Mutations in a nanobody designed against ribonuclease VapC

The target is ribonuclease VapC from the Rhizobium/Agrobacterium group, and the binder is a 116-residue nanobody.

Target sequence: MVKVLFDTNIVIDVLKGVPPASDVLSSYPQRAVSIITWMEVMVGTPGALTDATRDFLRGFQLIGLDENVAEQAVILRQLHRLKLPDAVIWATAKVHGLSLLTRDTKGFPRQHPEIIVPYEV

Starting nanobody: EVQLVESGGGLVQAGGSLGLSCSASGLVFSVTEFGWYRQAPGKQREFVARIEADGRTNYADTVKGRFTISRDNAKNTVYLQMNSLKPEDTAVYYCSSKYLESEAYWGQGTLVTVSS

Folding the sequences together gives this model.
Amino acid sequence: MVKVLFDTNIVIDVLKGVPPASDVLSSYPQRAVSIITWMEVMVGTPGALTDATRDFLRGFQLIGLDENVAEQAVILRQLHRLKLPDAVIWATAKVHGLSLLTRDTKGFPRQHPEIIVPYEV
Amino acid sequence: EVQLVESGGGLVQAGGSLGLSCSASGLVFSVTEFGWYRQAPGKQREFVARIEADGRTNYADTVKGRFTISRDNAKNTVYLQMNSLKPEDTAVYYCSSKYLESEAYWGQGTLVTVSS
Repeated sequence: MVKVLFDTNIVIDVLKGVPPASDVLSSYPQRAVSIITWMEVMVGTPGALTDATRDFLRGFQLIGLDENVAEQAVILRQLHRLKLPDAVIWATAKVHGLSLLTRDTKGFPRQHPEIIVPYEV
Repeated sequence: EVQLVESGGGLVQAGGSLGLSCSASGLVFSVTEFGWYRQAPGKQREFVARIEADGRTNYADTVKGRFTISRDNAKNTVYLQMNSLKPEDTAVYYCSSKYLESEAYWGQGTLVTVSS
């Protein structure tokens, strides 16, 4: 059963080969990303890497933006003044009962129990 | 943790051939660029060959036509086939890995000695 949602910055760190990120990936063999994270990774991917990056991302459960996630994202944006993509990512974690793994402590306050900062860089 | 482990180095006579391997772990192999560099005693490390994630290759002029870099994504291994070896090819050969503009990772090296 998937228990974690990887934020975009953790996924990018895994692609870069950042050692703590590789360890985190290995610790959660059943893991998810928001459709927002999928889009953000793919937007930053050069054409030569598209197929390989899609294959890498197939190792994550992809969670879409439905009405429940959208409603929660609106609330989170209003309360925390998040950018809308970050609000959707956080809302995805909250609606699906997942922990959000992220390095972004500015956007995702750590006092919320679903927010996990697995390493610092 | 990213690890690059080179193997296949040894002593070979001039005009001979030698194949090097680099086993990579702790990274996403299919999106990674790999390279071979070498360092002769008392010299700076120099570029030998590079292979992109999509298989495109680039070679130093001094090895072009003699050396071939290749990759096997299924085995997470990069190869350097070295033909027509010369004494000036004597060096420690290092495998490197890089994702886009990120910081490179390096192996410990394998010694190649070409005797005349």

The site on the target comprises helical residues Val14, Leu15, Lys16, Pro19, Ser22, Gly44, Ala48, Leu49, Ala52, Thr53 and Phe56, with loop residues Gly17 and Pro46. Numbering is sequential along each chain and follows no antibody scheme. All structures and binding outcomes here are computed, and none is measured. Each trial mutates the nanobody and is compared with the parent, the best design up to that point.

1. The predicted outcome for Ser30 to Glu in CDR1, relative to the parent, is essentially no change. Ser30 only grazes target Ala52. The longer glutamate rests against it, but binder Asp54 loses contact with target Ala48, and the two changes may offset each other. The parent is retained.

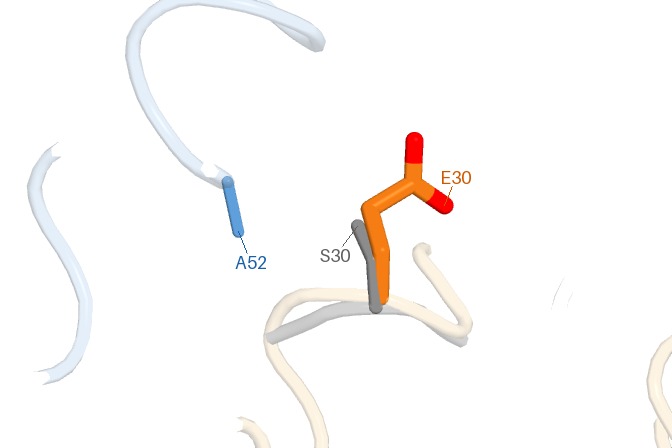
Ser30 to Glu beside target Ala52, with the old side chain gray, the new one orange and target residues blue. Here and below, any dashes link polar atoms that lie close in one sampled model; the description keeps to bonds found in a majority of the models.

2. Modeling suggests that, upon mutation of Tyr99 to Trp in CDR3, the binder loses affinity. The tyrosine lies against target Leu15 and Lys16. The variant cannot be placed reliably, so its contacts are unknown, but the larger indole may not fit this space. Tyr99 stays.

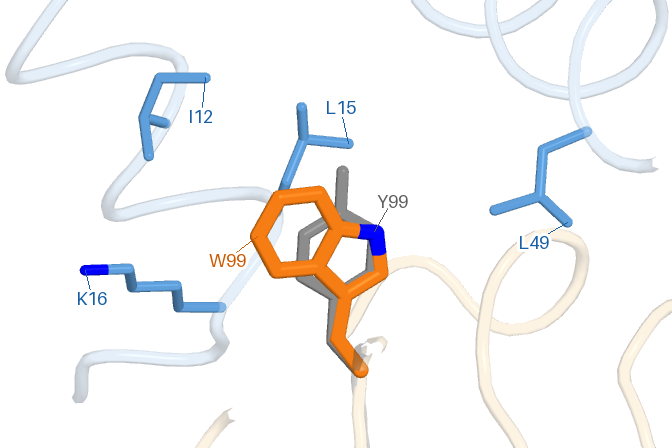
Tyr99 to Trp, with target Ile12, Leu15, Lys16 and Leu49.

3. Combining Val28 to Glu (CDR1), Asp54 to Trp (CDR2) and Tyr99 to Trp is predicted to reduce binding sharply. In the parent, Val28 sits against target Val14, Leu15 and Phe56, and Asp54 meets Ala48. No dependable complex emerges. Burying a carboxylate in that hydrophobic patch would plausibly add to the cost already seen for Trp99, although Trp54 may also contribute. The set is discarded.

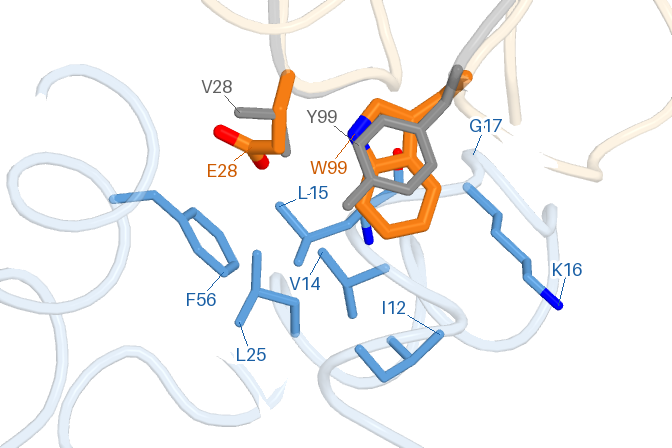
Tyr99 to Trp and Val28 to Glu, laid onto the parent's pose, with target residues including Val14, Leu15, Lys16 and Phe56.

4. Consider Ser102 to Arg in CDR3, which is expected to worsen binding greatly. The serine touches target Lys16, while the variant's position is uncertain. Arginine brings both bulk and a positive charge next to the lysine, and either could be responsible. It is not kept.

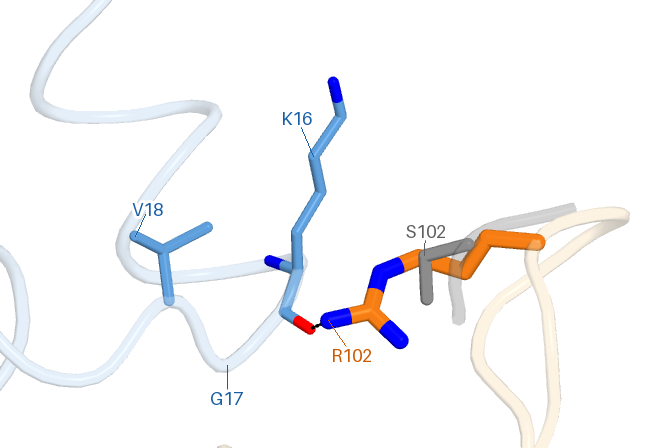
Ser102 to Arg, with target Lys16, Gly17 and Val18.

5. The modeled interaction between the target and the Glu103 to Pro variant benefits. Neither residue at this CDR3 position makes a lasting contact with the target, so the contacts do not explain the gain. Proline restricts the backbone and may steady the loop in a useful shape. This variant becomes the parent.

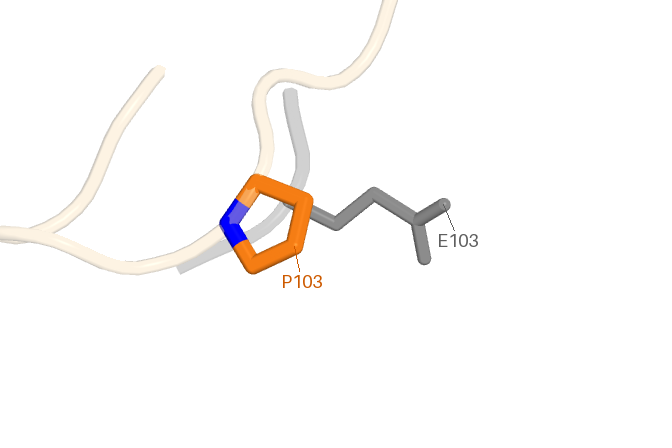
Glu103 to Pro, with no target residue near enough to draw.

6. For Ser102 to Glu, the computed result is a loss. In this parent the serine just brushes target Lys16, whereas glutamate lies along it and forms a salt bridge. However, binder Tyr105 no longer rests on target Gly17. An exposed ion pair may be worth too little to offset that loss, and the parent stands.

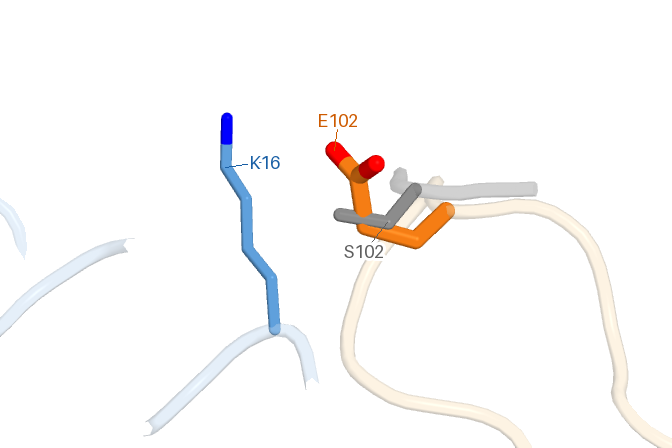
Ser102 to Glu beside target Lys16.

7. With Gly26 to Lys (CDR1), Ala53 to Ser (CDR2) and Tyr99 to Thr, modeling indicates that the binder loses affinity. It also adopts a different pose. Position 26 trades a backbone hydrogen bond to target Ser22 for glancing contact with Ala48, Leu49 and Ala52, and position 53 loses its light touch on Leu49. Thr99 meets target Phe56 instead of Leu15 and Lys16. No single mutation can be blamed, and none is kept.

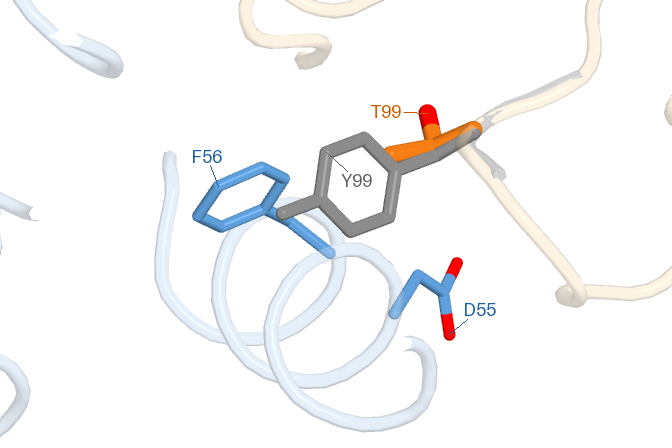
Tyr99 to Thr, with the parent laid onto the new pose, beside target Asp55 and Phe56.

8. The predicted effect of Val28 to Ile is to reduce binding severely. Valine nestles against target Val14, Leu15 and Phe56, and the isoleucine variant has no well-defined placement. Because the mutation preserves hydrophobicity and adds only one carbon, a tight limit on size or shape is the likely cause. Val28 remains.

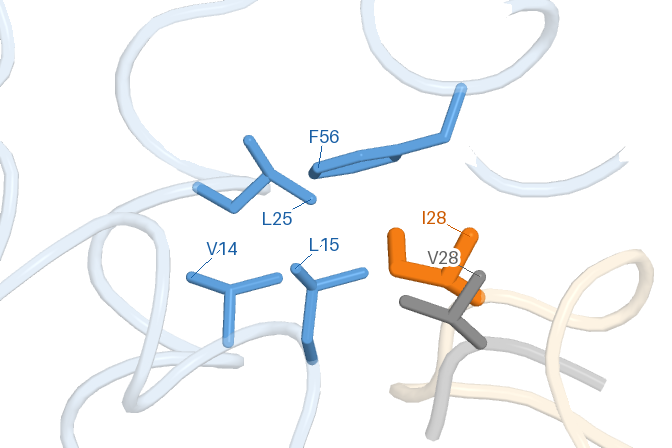
Val28 to Ile, with target Val14, Leu15, Leu25 and Phe56.

9. Next come Gly26 to Pro, Arg56 to Gly (CDR2) and Tyr105 to Val (CDR3), which together are expected to weaken binding greatly. In the parent, Gly26 hydrogen-bonds to target Ser22, Arg56 skims Ala48, and Tyr105 both covers Gly17 and hydrogen-bonds to its backbone. The variant gives no trustworthy pose. Proline constrains the backbone and valine lacks tyrosine's reach and hydroxyl, but the effects cannot be separated. The parent is unchanged.

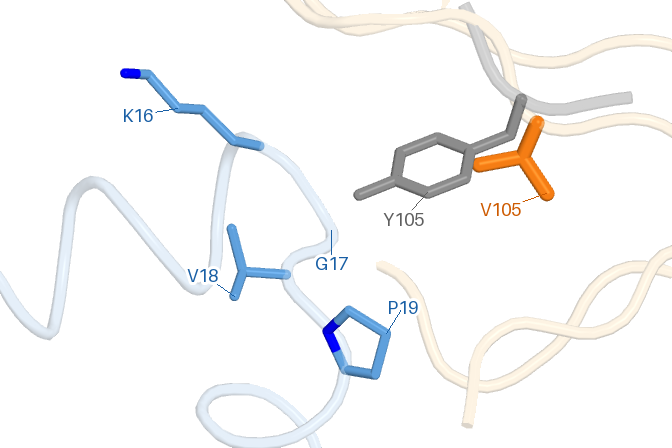
Tyr105 to Val, with target Lys16, Gly17, Val18 and Pro19.

10. The predicted interaction between the target and the variant carrying Gly26 to His, Val28 to Lys and Val31 to Arg, all in CDR1, suffers heavily. In the parent, Gly26 bonds to target Ser22, Val28 occupies its hydrophobic patch, and Val31 contacts target Leu15 and Ala52. The variant is not placed with confidence. Long, charged side chains probably suit this nonpolar surface poorly, though none is tested alone. All are dropped.

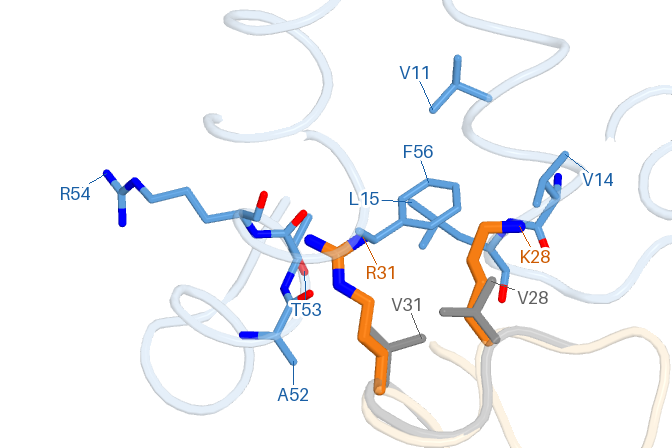
Val31 to Arg and Val28 to Lys, laid onto the parent's pose, with target residues including Val14, Leu15, Ala52 and Phe56.

11. The computed outcome for Leu27 to Met (CDR1), Val31 to Leu and Leu100 to His (CDR3) is a large loss. Leu27 has no stable target contact, Val31 meets target Leu15 and Ala52, and Leu100 lies against Pro46 and Leu49. The variant's binding mode is unresolved. Crowding at 31 or a polar ring at 100 could each account for the result, and the set is rejected.

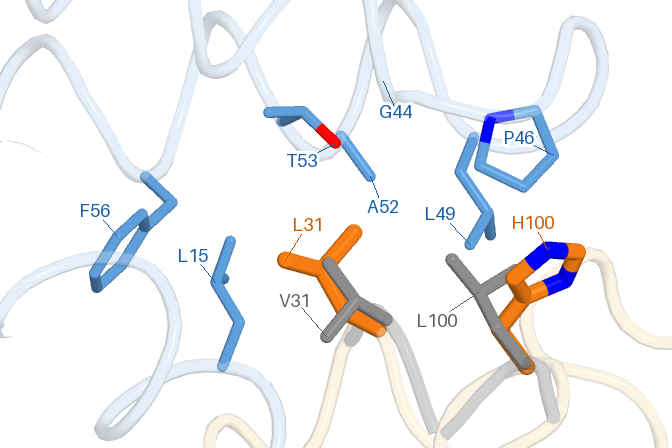
Val31 to Leu and Leu100 to His, with target residues including Leu15, Pro46, Leu49 and Ala52.

12. Modeling suggests that, on changing Asp54 to Thr, the binder roughly retains its affinity. Threonine firms up a marginal contact with target Ala48. Binder Glu1 also gains a backbone hydrogen bond to target Asp23, and Tyr105 reaches Pro19. These peripheral additions apparently count for little, and the parent is retained.

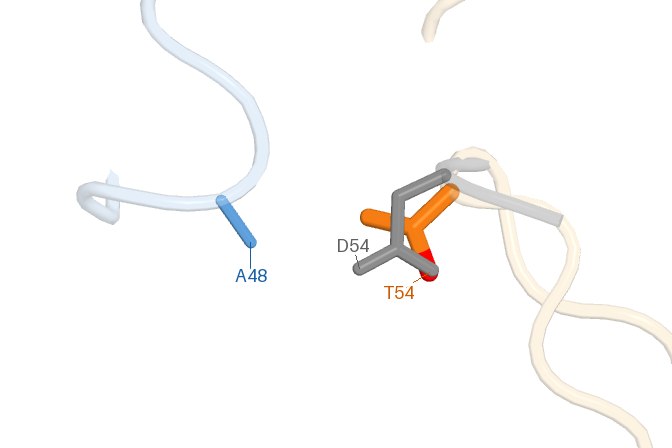
Asp54 to Thr beside target Ala48.

13. Changing Lys98 to Ser in CDR3 is predicted to reduce binding. Neither side chain touches the target consistently, so the contacts offer no explanation. Lysine may support the loop that presents its neighbors Tyr99 and Leu100, and it stays.

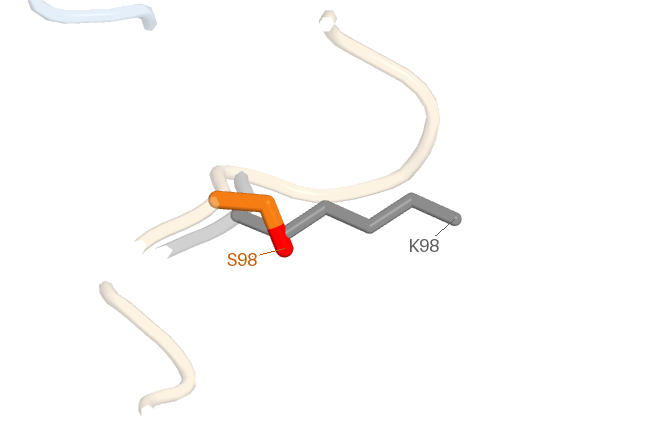
Lys98 to Ser, with no target residue near enough to draw.

14. Consider Thr32 to Tyr in CDR1, which is expected to improve binding. Threonine makes no steady contact, but tyrosine reaches the target and hydrogen-bonds to the backbone of Leu15, Lys16 and Gly17. Binder Tyr105 gains a hydrogen bond to the Lys16 backbone while ceasing to lie against Gly17. This stretch seems to offer exposed main-chain groups that a long side chain with a polar tip can satisfy. The variant becomes the parent.

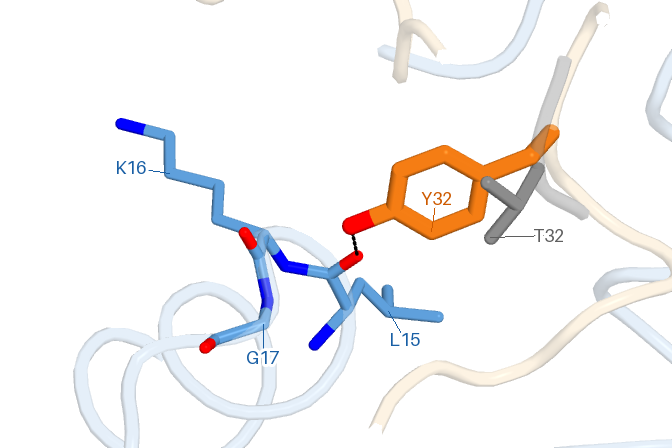
Thr32 to Tyr, with target Leu15, Lys16 and Gly17.

15. The modeled interaction of the target with the variant combining Glu33 to Leu, Leu100 to Met and Ser102 to Glu benefits. Position 33 in CDR1 stays out of steady contact, and Met100 preserves leucine's contacts with target Pro46 and Leu49. Glu102 turns a slight touch on target Lys16 into close contact and a salt bridge, while binder Tyr99 extends to Leu49. Glu102 alone was unfavorable in trial 6, so either its companions supply the gain or it suits this parent better, perhaps because Tyr105 has already shifted. All three are carried forward.

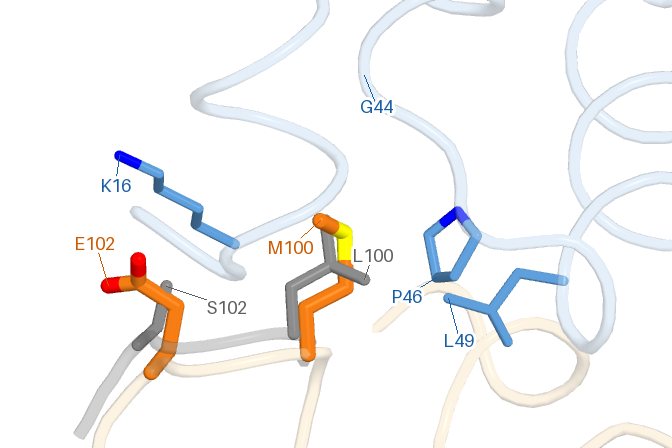
Leu100 to Met and Ser102 to Glu, with target Lys16, Gly44, Pro46 and Leu49.

16. For Tyr32 to Phe, the predicted outcome is a large loss. Phenylalanine keeps the ring but only skims target Leu15, Lys16 and Gly17, and the hydrogen bonds to their backbone disappear. Since the residues differ only by a hydroxyl, that group very likely underlies the gain in trial 14. Tyr32 is kept.

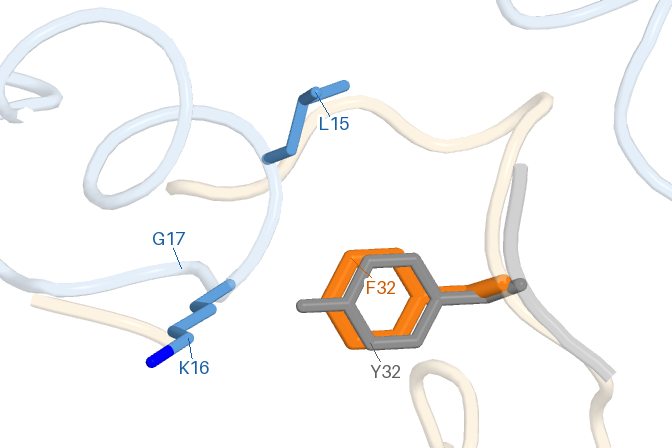
Tyr32 to Phe, with target Leu15, Lys16 and Gly17.

17. Modeling suggests that, with Tyr32 to Thr, Asp54 to Phe and Glu102 to Phe, the binder loses much of its affinity. Thr32 gives up the backbone hydrogen bonds, and Phe102 touches target Lys16 without a salt bridge. Binder Tyr99 loses target Leu49, and Tyr105 loses its bond to Lys16. Phe54 gains contact with target Ala48 and Asp51, and Gly26 regains its bond to Ser22, but these do not compensate. Given trials 14 and 16, removing Tyr32 is probably a major cause. The parent stands.

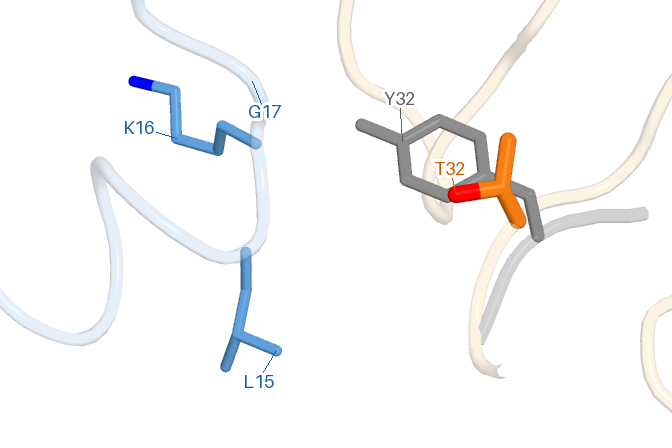
Tyr32 to Thr, with target Leu15, Lys16 and Gly17.

The best design is that of trial 15, which carries Thr32 to Tyr, Glu33 to Leu, Leu100 to Met, Ser102 to Glu and Glu103 to Pro. It is predicted to bind far better than the starting nanobody, with moderate confidence in the modeled interface.

Final nanobody: EVQLVESGGGLVQAGGSLGLSCSASGLVFSVYLFGWYRQAPGKQREFVARIEADGRTNYADTVKGRFTISRDNAKNTVYLQMNSLKPEDTAVYYCSSKYMEEPAYWGQGTLVTVSS

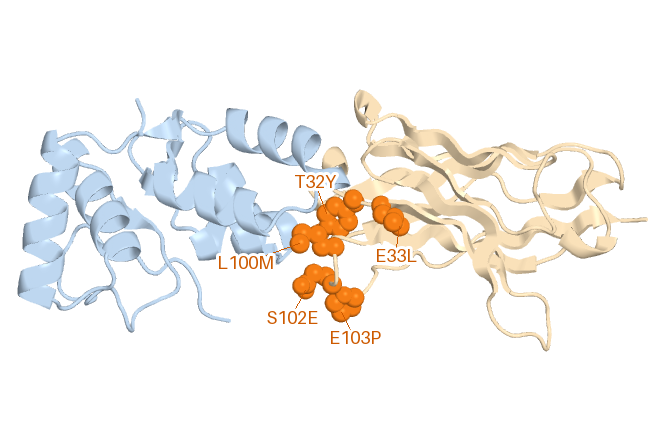
The final complex, with the target pale blue, the binder pale orange and side chains that differ from the start as orange spheres.

The predictions favor a binder that joins hydrogen bonds to the target's Leu15 to Gly17 backbone with closely fitted hydrophobic contacts. Binder position 32 needs tyrosine with its hydroxyl, accompanied by Tyr105 bonding to the Lys16 backbone and framework Val2 against Gly17. Small nonpolar side chains are preferred in CDR1, with Val28 on target Phe56 and Val31 on Leu15 and Ala52. In CDR3, Tyr99 spans target Leu15, Lys16 and Leu49, and leucine or methionine at 100 covers Pro46 and Leu49. Glu102 pairs with target Lys16, although it appears in an improved design only alongside other mutations. Away from direct contact, Pro103 and Lys98 are favored.

The predictions argue against enlarging Val28 or Tyr99, placing arginine at 102 and removing the Tyr32 hydroxyl. On the weaker evidence of combined mutations, they also disfavor charge at 28 and 31. Added peripheral contact from positions 30 and 54 brings no predicted benefit.